# Designing a minibinder against a Rubinisphaera dehydratase

The target is 3-hydroxyacyl-(acyl-carrier-protein) dehydratase from Rubinisphaera.

Target sequence: MDIEQIKKYIPHREPFLWIDEVLDLDAESIHATKYINPDFEVFQGHYPDFPLLPGVLQCEMALQASAILIARQHELEGEKVPVATRMNNVKFKHMVRPGDTANIYVEITERLGDAFYMTGKIVVDGRVTTRLDFAATATDSPN

Starting minibinder: GKESKRDEFLLALLQLFQQAPFAAYKKDEEERKEIWRLFFKIYKKSMKKPDAEEVRKYLKKFSN

Here is the predicted structure of the unmutated complex.
């Protein structure tokens, strides 16, 4: 799934689109990638001498990947969209630097009606940099 | 605890991240630029002083 296909499933656009490509997509799992471009504006402030991708943006990658997984593999009633409703057990294990390629893995561990329970991890060079548990609930689109 | 407060802040911030794209999605170029300028201003402020309740106040700015 290339960027043009991704844009059909989620409303995210530059400058805040954190998925480049989906490499694998199953009923309950997704593997996506993002190149951590050295020119990302976030590096100018975090940190001037030691550019690092903030942990929250690694979590955002997992959420955008989960939105693709849900939209593609799990039909929602009407125009509902998944909204993050729970987050726990977040671990920031290793730094992510400019020039890295993030591998983003999300699995649905349980679905209860419109609520999806998931685990996510970000992998760079074979190391897990961030892992999280999270939930999203399908709700009416904002506005 | 301390870890619970961090996770609440992360959740609030991720909810803000979800609303900003919807606010910008169907706007013209000038409106999109203004929405993203406001978003990054709020993002930078929130990262400097993490506070879930402050982030939740900003969520309403991106609701339609």
């Amino acid at each position: 799934m290339d960027i043009e296909q991704i844009k059909k499933y989620i409303p995210h656009r530059e400058p805040f689109l954190w998925i480049d490509e989906v490499l694998d997509l199953d009923a309950e799992s997704i593997h996506a990638t993002k190149y951590i471009n050295p020119d990302f504006e976030v590096f100018q402030g975090h940190y001037p001498d030691f550019p690092l991708l903030p942990g929250v943006l690694q979590c955002e990658m997992a959420l955008q990947a989960s939105a693709i997984l849900i939209a593609r593999q799990h039909e929602l009633e009407g125009e509902k969209v998944p909204v993050a409703t729970r987050m726990n057990n977040v671990k920031f294990k290793h730094m992510v630097r400019p020039g890295d390629t993030a591998n983003i893995y999300v699995e649905i561990t349980e679905r209860l009606g419109d609520a999806f329970y998931m685990t996510g991890k970000i992998v760079v060079d074979g190391r897990v940099t961030t892992r999280l548990d999270f939930a999203a609930t399908a709700t009416d689109s904002p506005n | 605890g301390k870890e619970s407060k961090r996770d609440e802040f992360l959740l609030a911030l991720l909810q803000l991240f979800q609303q900003a794209p919807f606010a910008a999605y169907k706007k013209d170029e000038e409106e999109r630029k203004e929405i993203w300028r406001l978003f990054f201003k709020i993002y930078k402020k929130s990262m400097k002083k993490p506070d879930a309740e402050e982030v939740r106040k900003y969520l309403k700015k991106f609701s339609n």

Every structure and binding effect described here is inferred by computation, not observed in an experiment.

## The far end of helix 1

Q: What does the binder replacement Q18E do? Q18, in helix 1, hydrogen-bonds to the backbone of target P82 and A84 and rests against V83.

A: It is predicted to strengthen binding, so this design becomes the baseline, the one that later rounds build on. E18 changes partners, hydrogen-bonding to target H12 and lying against E60 and L63. Histidine is a plausible partner for a carboxylate, and the pairing may outweigh the like charge of nearby target E60.

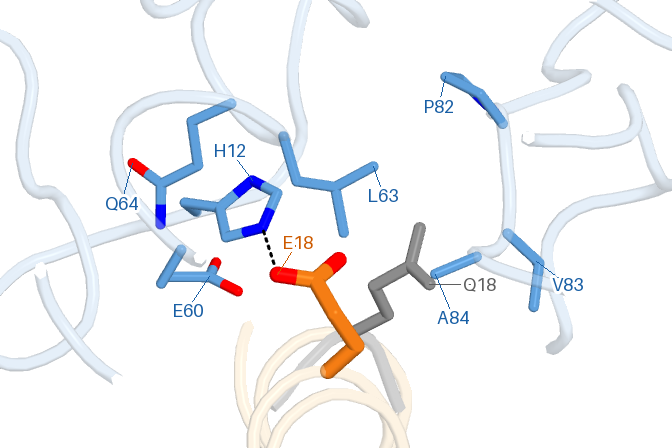
Q18E near target H12, E60, L63 and A84, with the old side chain gray, the new one orange and target residues blue. Only one of the repeated predictions is pictured each time, with dashes for its possible hydrogen bonds; the discussion ignores those that don't recur across predictions.

Q: Binder Y25, further along helix 1, leans on target P11. How does Y25K fare?

A: It scores above the baseline and is kept. K25 only grazes P11, while binder W36 trades target L57 for E41. These contacts do not explain the gain, though they suggest that the ring is dispensable.

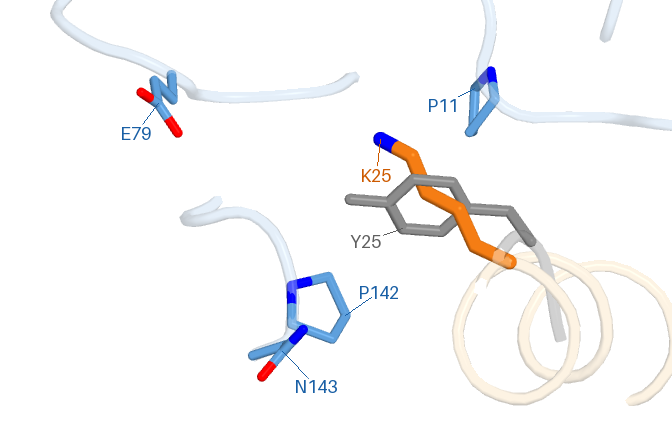
Y25K with target P11, E79, P142 and N143.

## Helix 2 and target H46

Q: Binder Y43, in helix 2, hydrogen-bonds to target H46 and nestles among H46, P54 and V56. What happens with Y43Q?

A: Predicted binding is sharply reduced, and the tyrosine stays. Q43 retains only the P54 contact. Glutamine can form hydrogen bonds, but it probably lacks the reach and broad face that let tyrosine bond to the histidine while covering its nonpolar neighbors.

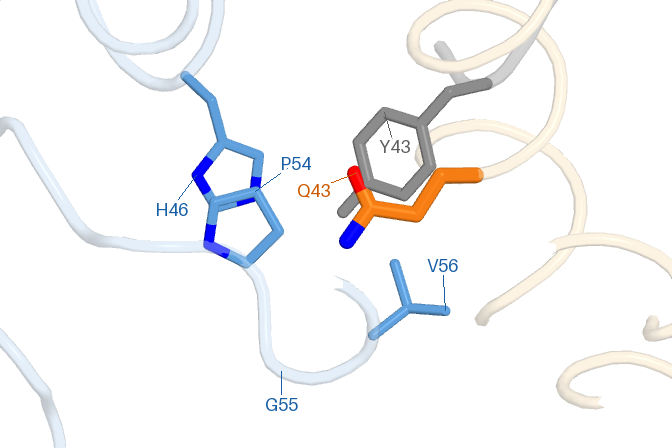
Y43Q with target H46, P54 and V56.

## Along the target's strand

Q: What about L11S in binder helix 1, where the leucine lies along target strand residues A84, T85, R86 and M87?

A: The variant is far less likely to bind, by the model, and is dropped. S11 hydrogen-bonds to the backbone of target M87 but gives up the leucine's packing. That bond seems a poor trade for nonpolar bulk covering the strand.

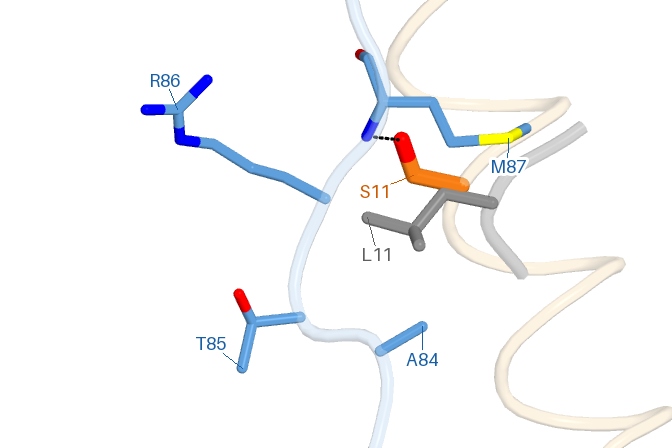
L11S beside target A84 through M87.

## The binder's loop and helix 2

Q: Binder K26 sits in the loop between the helices and just brushes target N143. What is the effect of K26R?

A: It is predicted to be strongly deleterious, so K26 remains. The model cannot place this variant on the target with confidence, leaving no reliable new contacts to read. The lysine's faint contact does not explain such a large effect from a replacement that preserves charge.

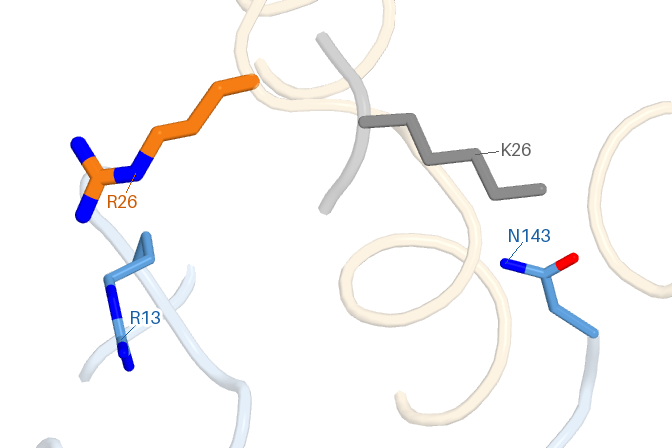
K26R near target R13 and N143, with the variant laid onto the earlier design's pose.

Q: In helix 2, binder W36 spans target P15, F16, E41 and V42. How does W36F compare?

A: Predicted binding is improved, and F36 joins the baseline. It holds on to target P15 and F16 and lets go of E41 and V42, while binder K33 gains contact with P15. The proline and phenylalanine appear to be the important partners, and a smaller aromatic ring may fit them more comfortably.

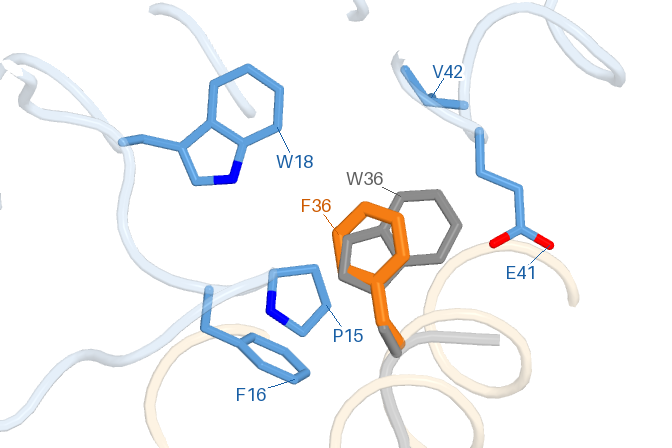
W36F with target P15, F16, E41 and V42.

Q: Binder Y43 still bonds to target H46 and touches P54 and V56. What does Y43M do?

A: It scores far below the baseline and is set aside. M43 meets target P54, V56 and L57 but loses H46, and the binder shifts on the target. As with glutamine, losing the ring and its histidine bond is the likely cost, and a greasy side chain does not make up for it.

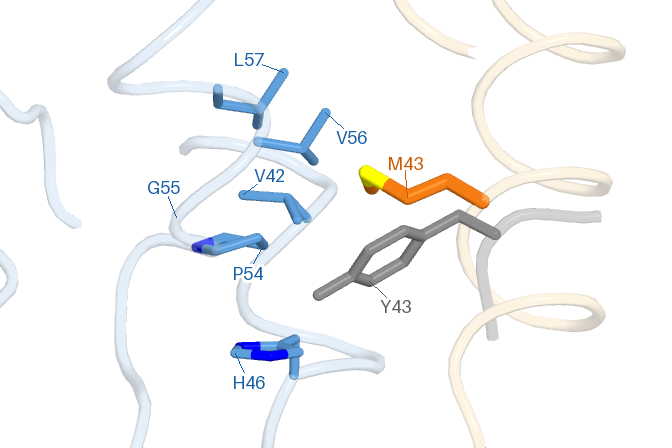
Y43M with target H46, P54, V56 and L57.

Q: Next door, binder K44 makes only glancing contact with target G45. How does K44L turn out?

A: It is predicted to weaken binding greatly, and the lysine is retained. L44 does settle against target G45 and H46, but binder P21 and R32 lose target F16, and binder F17 loses W18. The local gain may come at the expense of the fit elsewhere.

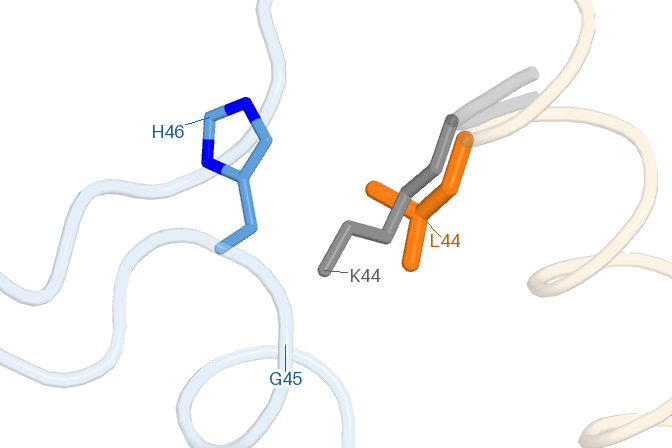
K44L beside target G45 and H46.

Q: What about Y43E, which puts an acid in place of the binder tyrosine that engages target H46, P54 and V56?

A: This variant is less likely to bind, by the model, though the drop is milder than with glutamine or methionine. E43 hardly reaches target H46 or V56, and binder F40 moves from target G45 and H46 to P54 and L57. Tyrosine stays, probably because none of these substitutes reproduces its combination of packing and hydrogen bonding.

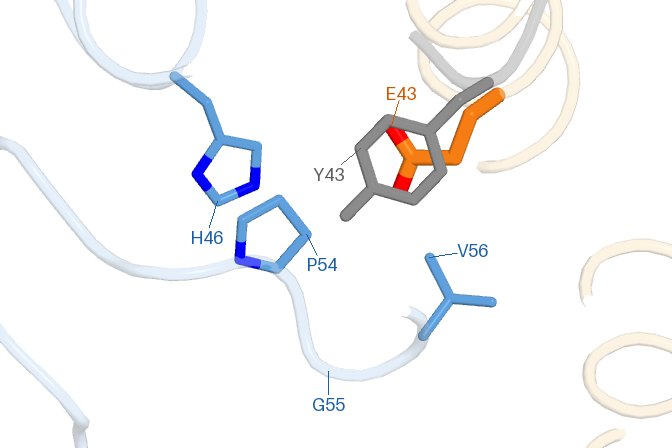
Y43E with target H46, P54 and V56.

## The nonpolar face of helix 1

Q: Binder F17 sits among target F16, W18, L57 and E60. What comes of F17M?

A: Predicted binding is reduced, so F17 stays. M17 keeps target F16, L57 and E60, but exchanges W18 for V56. A rigid ring probably suits this partly aromatic site better than a flexible chain does.

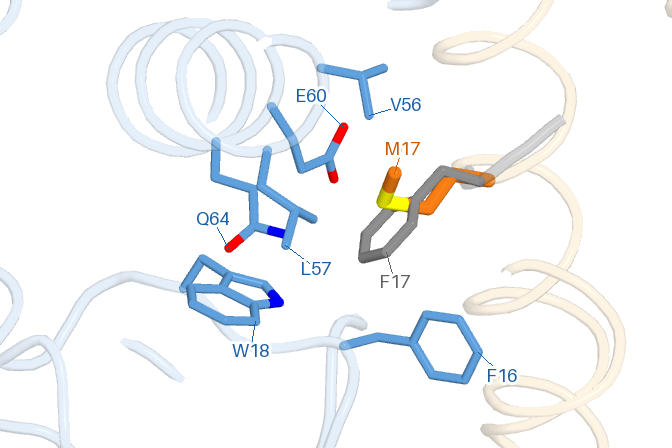
F17M with target F16, W18, V56, L57 and E60.

Q: Binder L10 presses against target V90 and F92. How does its isomer do, in L10I?

A: The replacement is predicted to be neutral and is not adopted. I10 keeps both partners and adds target C59 and M87, while binder Y43 loses its hold on target H46. Gains and losses may cancel, and either branched side chain seems acceptable here.

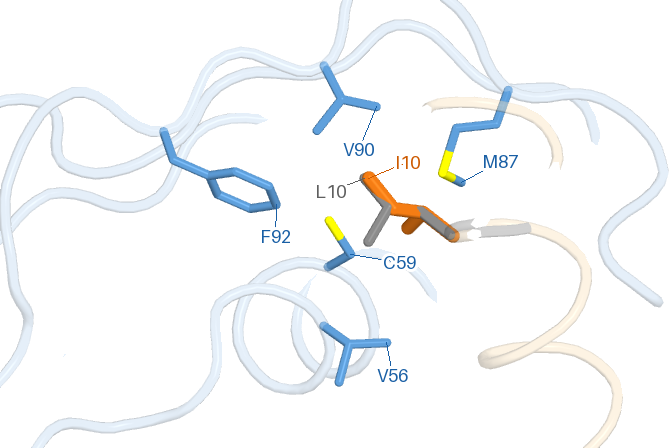
L10I with target C59, M87, V90 and F92.

## Around target P15 and F16

Q: Binder P21 lies within helix 1, touching target F16. What does P21A do?

A: It is predicted to be beneficial and enters the baseline. A21 still touches target F16, and binder A24 now does too. Binder F22 gains target P11, and binder K25 hydrogen-bonds to the backbone of target P142, although some contacts elsewhere lapse. Alanine restores the backbone NH that proline lacks, which may let this end of the helix sit better.

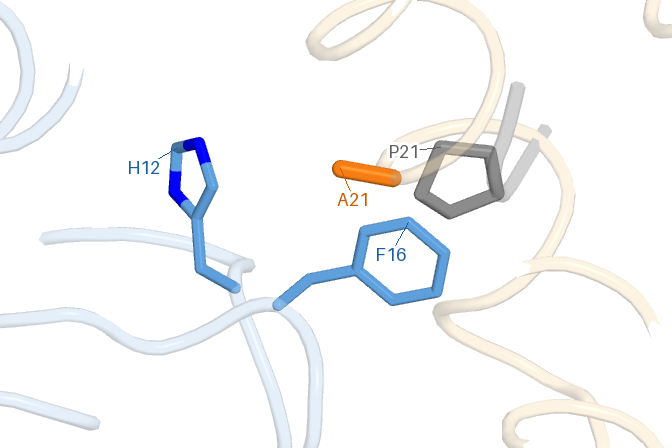
P21A with target H12 and F16.

Q: Binder F36 covers target P15 and F16. What follows from F36Q?

A: The design scores well below the baseline, a large drop, and F36 is kept. Q36 touches target F16 but leaves P15. Both tryptophan and phenylalanine cover that pair, so the site appears to want an aromatic face, which a polar amide cannot supply.

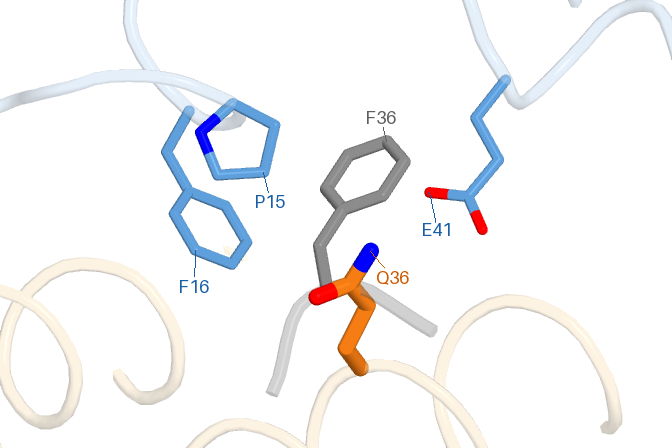
F36Q with target P15, F16 and E41.

## The start of helix 1

Q: Binder D7 lies against target N88 and V90 and hydrogen-bonds to the backbone of N89. How does D7T fare?

A: Predicted binding is greatly reduced, and the replacement is discarded. The binder shifts, and T7 touches target F92 instead. Binder R6 loses its bond to the target V90 backbone, and binder L10 loses V90 and F92. The aspartate probably helps hold this end of the helix in register.

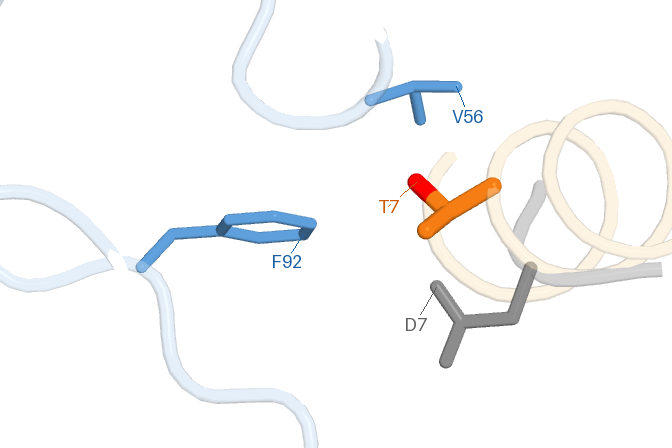
D7T with target V56 and F92, with the old binder laid onto the new pose.

## Contacts with target R13, E14 and V56

Q: In helix 2, binder R32 runs alongside target R13 and hydrogen-bonds to the backbone of E14. What is the result of R32N?

A: It is predicted to weaken binding substantially, so R32 remains. N32 preserves the backbone bond but loses target R13, and binder E18 parts from target H12. The bond alone seems insufficient, and arginine's long chain may help seat the binder against this loop.

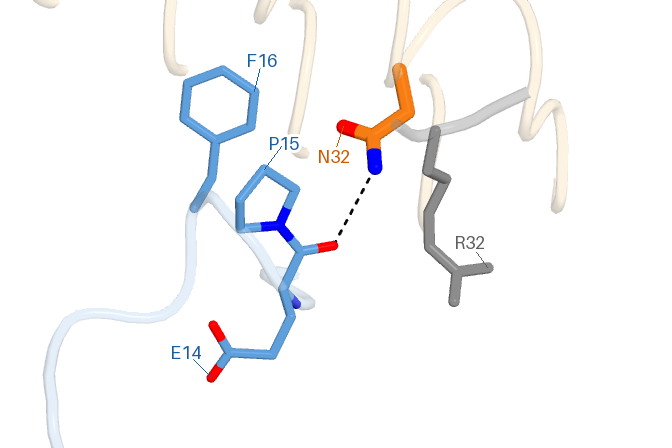
R32N with target E14, P15 and F16, with the old binder laid onto the new pose.

Q: Binder L13, in helix 1, rests on target V56. What happens with L13N?

A: The model rates it much less likely to bind, and the leucine stays. N13 scarcely meets V56, the binder shifts, and binder A20 loses target F16. A shorter, polar side chain is likely a poor cover for the valine.

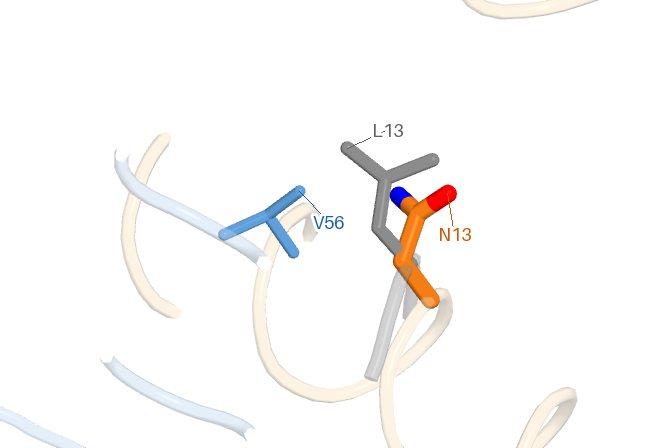
L13N beside target V56.

## The loop between the helices

Q: Binder D28, in the loop, has no lasting contact with the target. What does D28S do?

A: Predicted binding is essentially unchanged, and the baseline keeps D28. S28 also finds no steady partner, consistent with a position outside the interface.

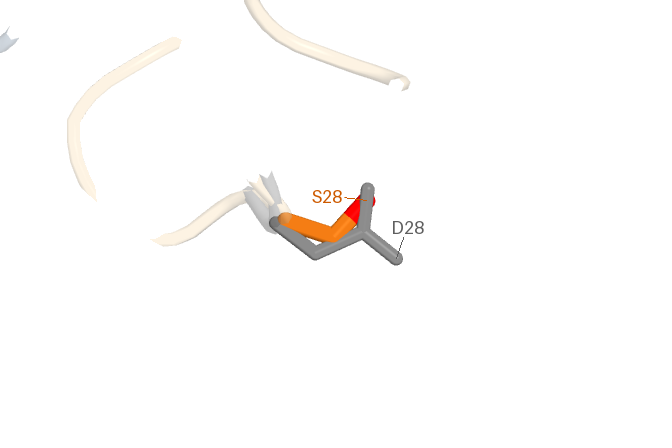
D28S, with no target residue close enough to be drawn.

## What the target wants

The best design carries Q18E, Y25K, W36F and P21A. It scores far above the starting minibinder, and its interface is predicted with confidence.

Final minibinder: GKESKRDEFLLALLQLFEQAAFAAKKKDEEERKEIFRLFFKIYKKSMKKPDAEEVRKYLKKFSN

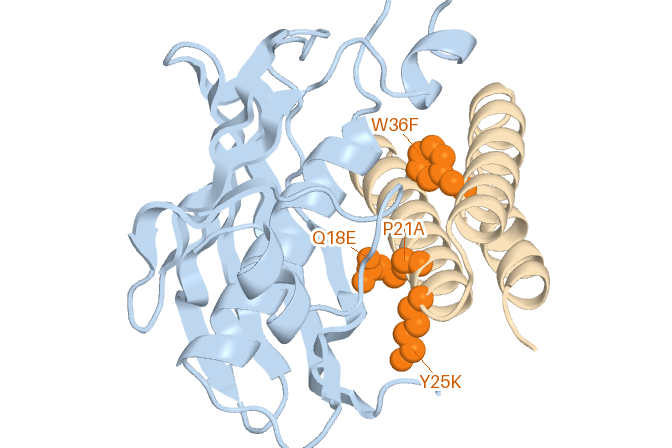
The final complex, with the target pale blue, the binder pale orange and side chains that differ from the start as orange spheres.

The predictions favor a nonpolar face on binder helix 1: leucine or isoleucine at position 10 against target V90 and F92, L11 along the target's A84 to M87 strand, L13 on target V56, and an aromatic F17 beside target F16 and L57. They also favor polar anchors at binder D7, bonded to the target N89 backbone, and binder E18, bonded to target H12. Toward the end of that helix, alanine is preferred to proline at 21, and lysine to tyrosine at 25.

On helix 2, the model prefers the long R32 along target R13 and E14, a phenylalanine at 36 over target P15 and F16, and a tyrosine at 43 that both bonds to target H46 and covers P54 and V56.

The predictions argue against putting small or polar side chains in place of the binder's leucine and aromatic contacts, and against shortening R32. They also caution against treating light contact as freedom to change: binder loop position 28 tolerates serine, but K26R and K44L both carry large predicted costs.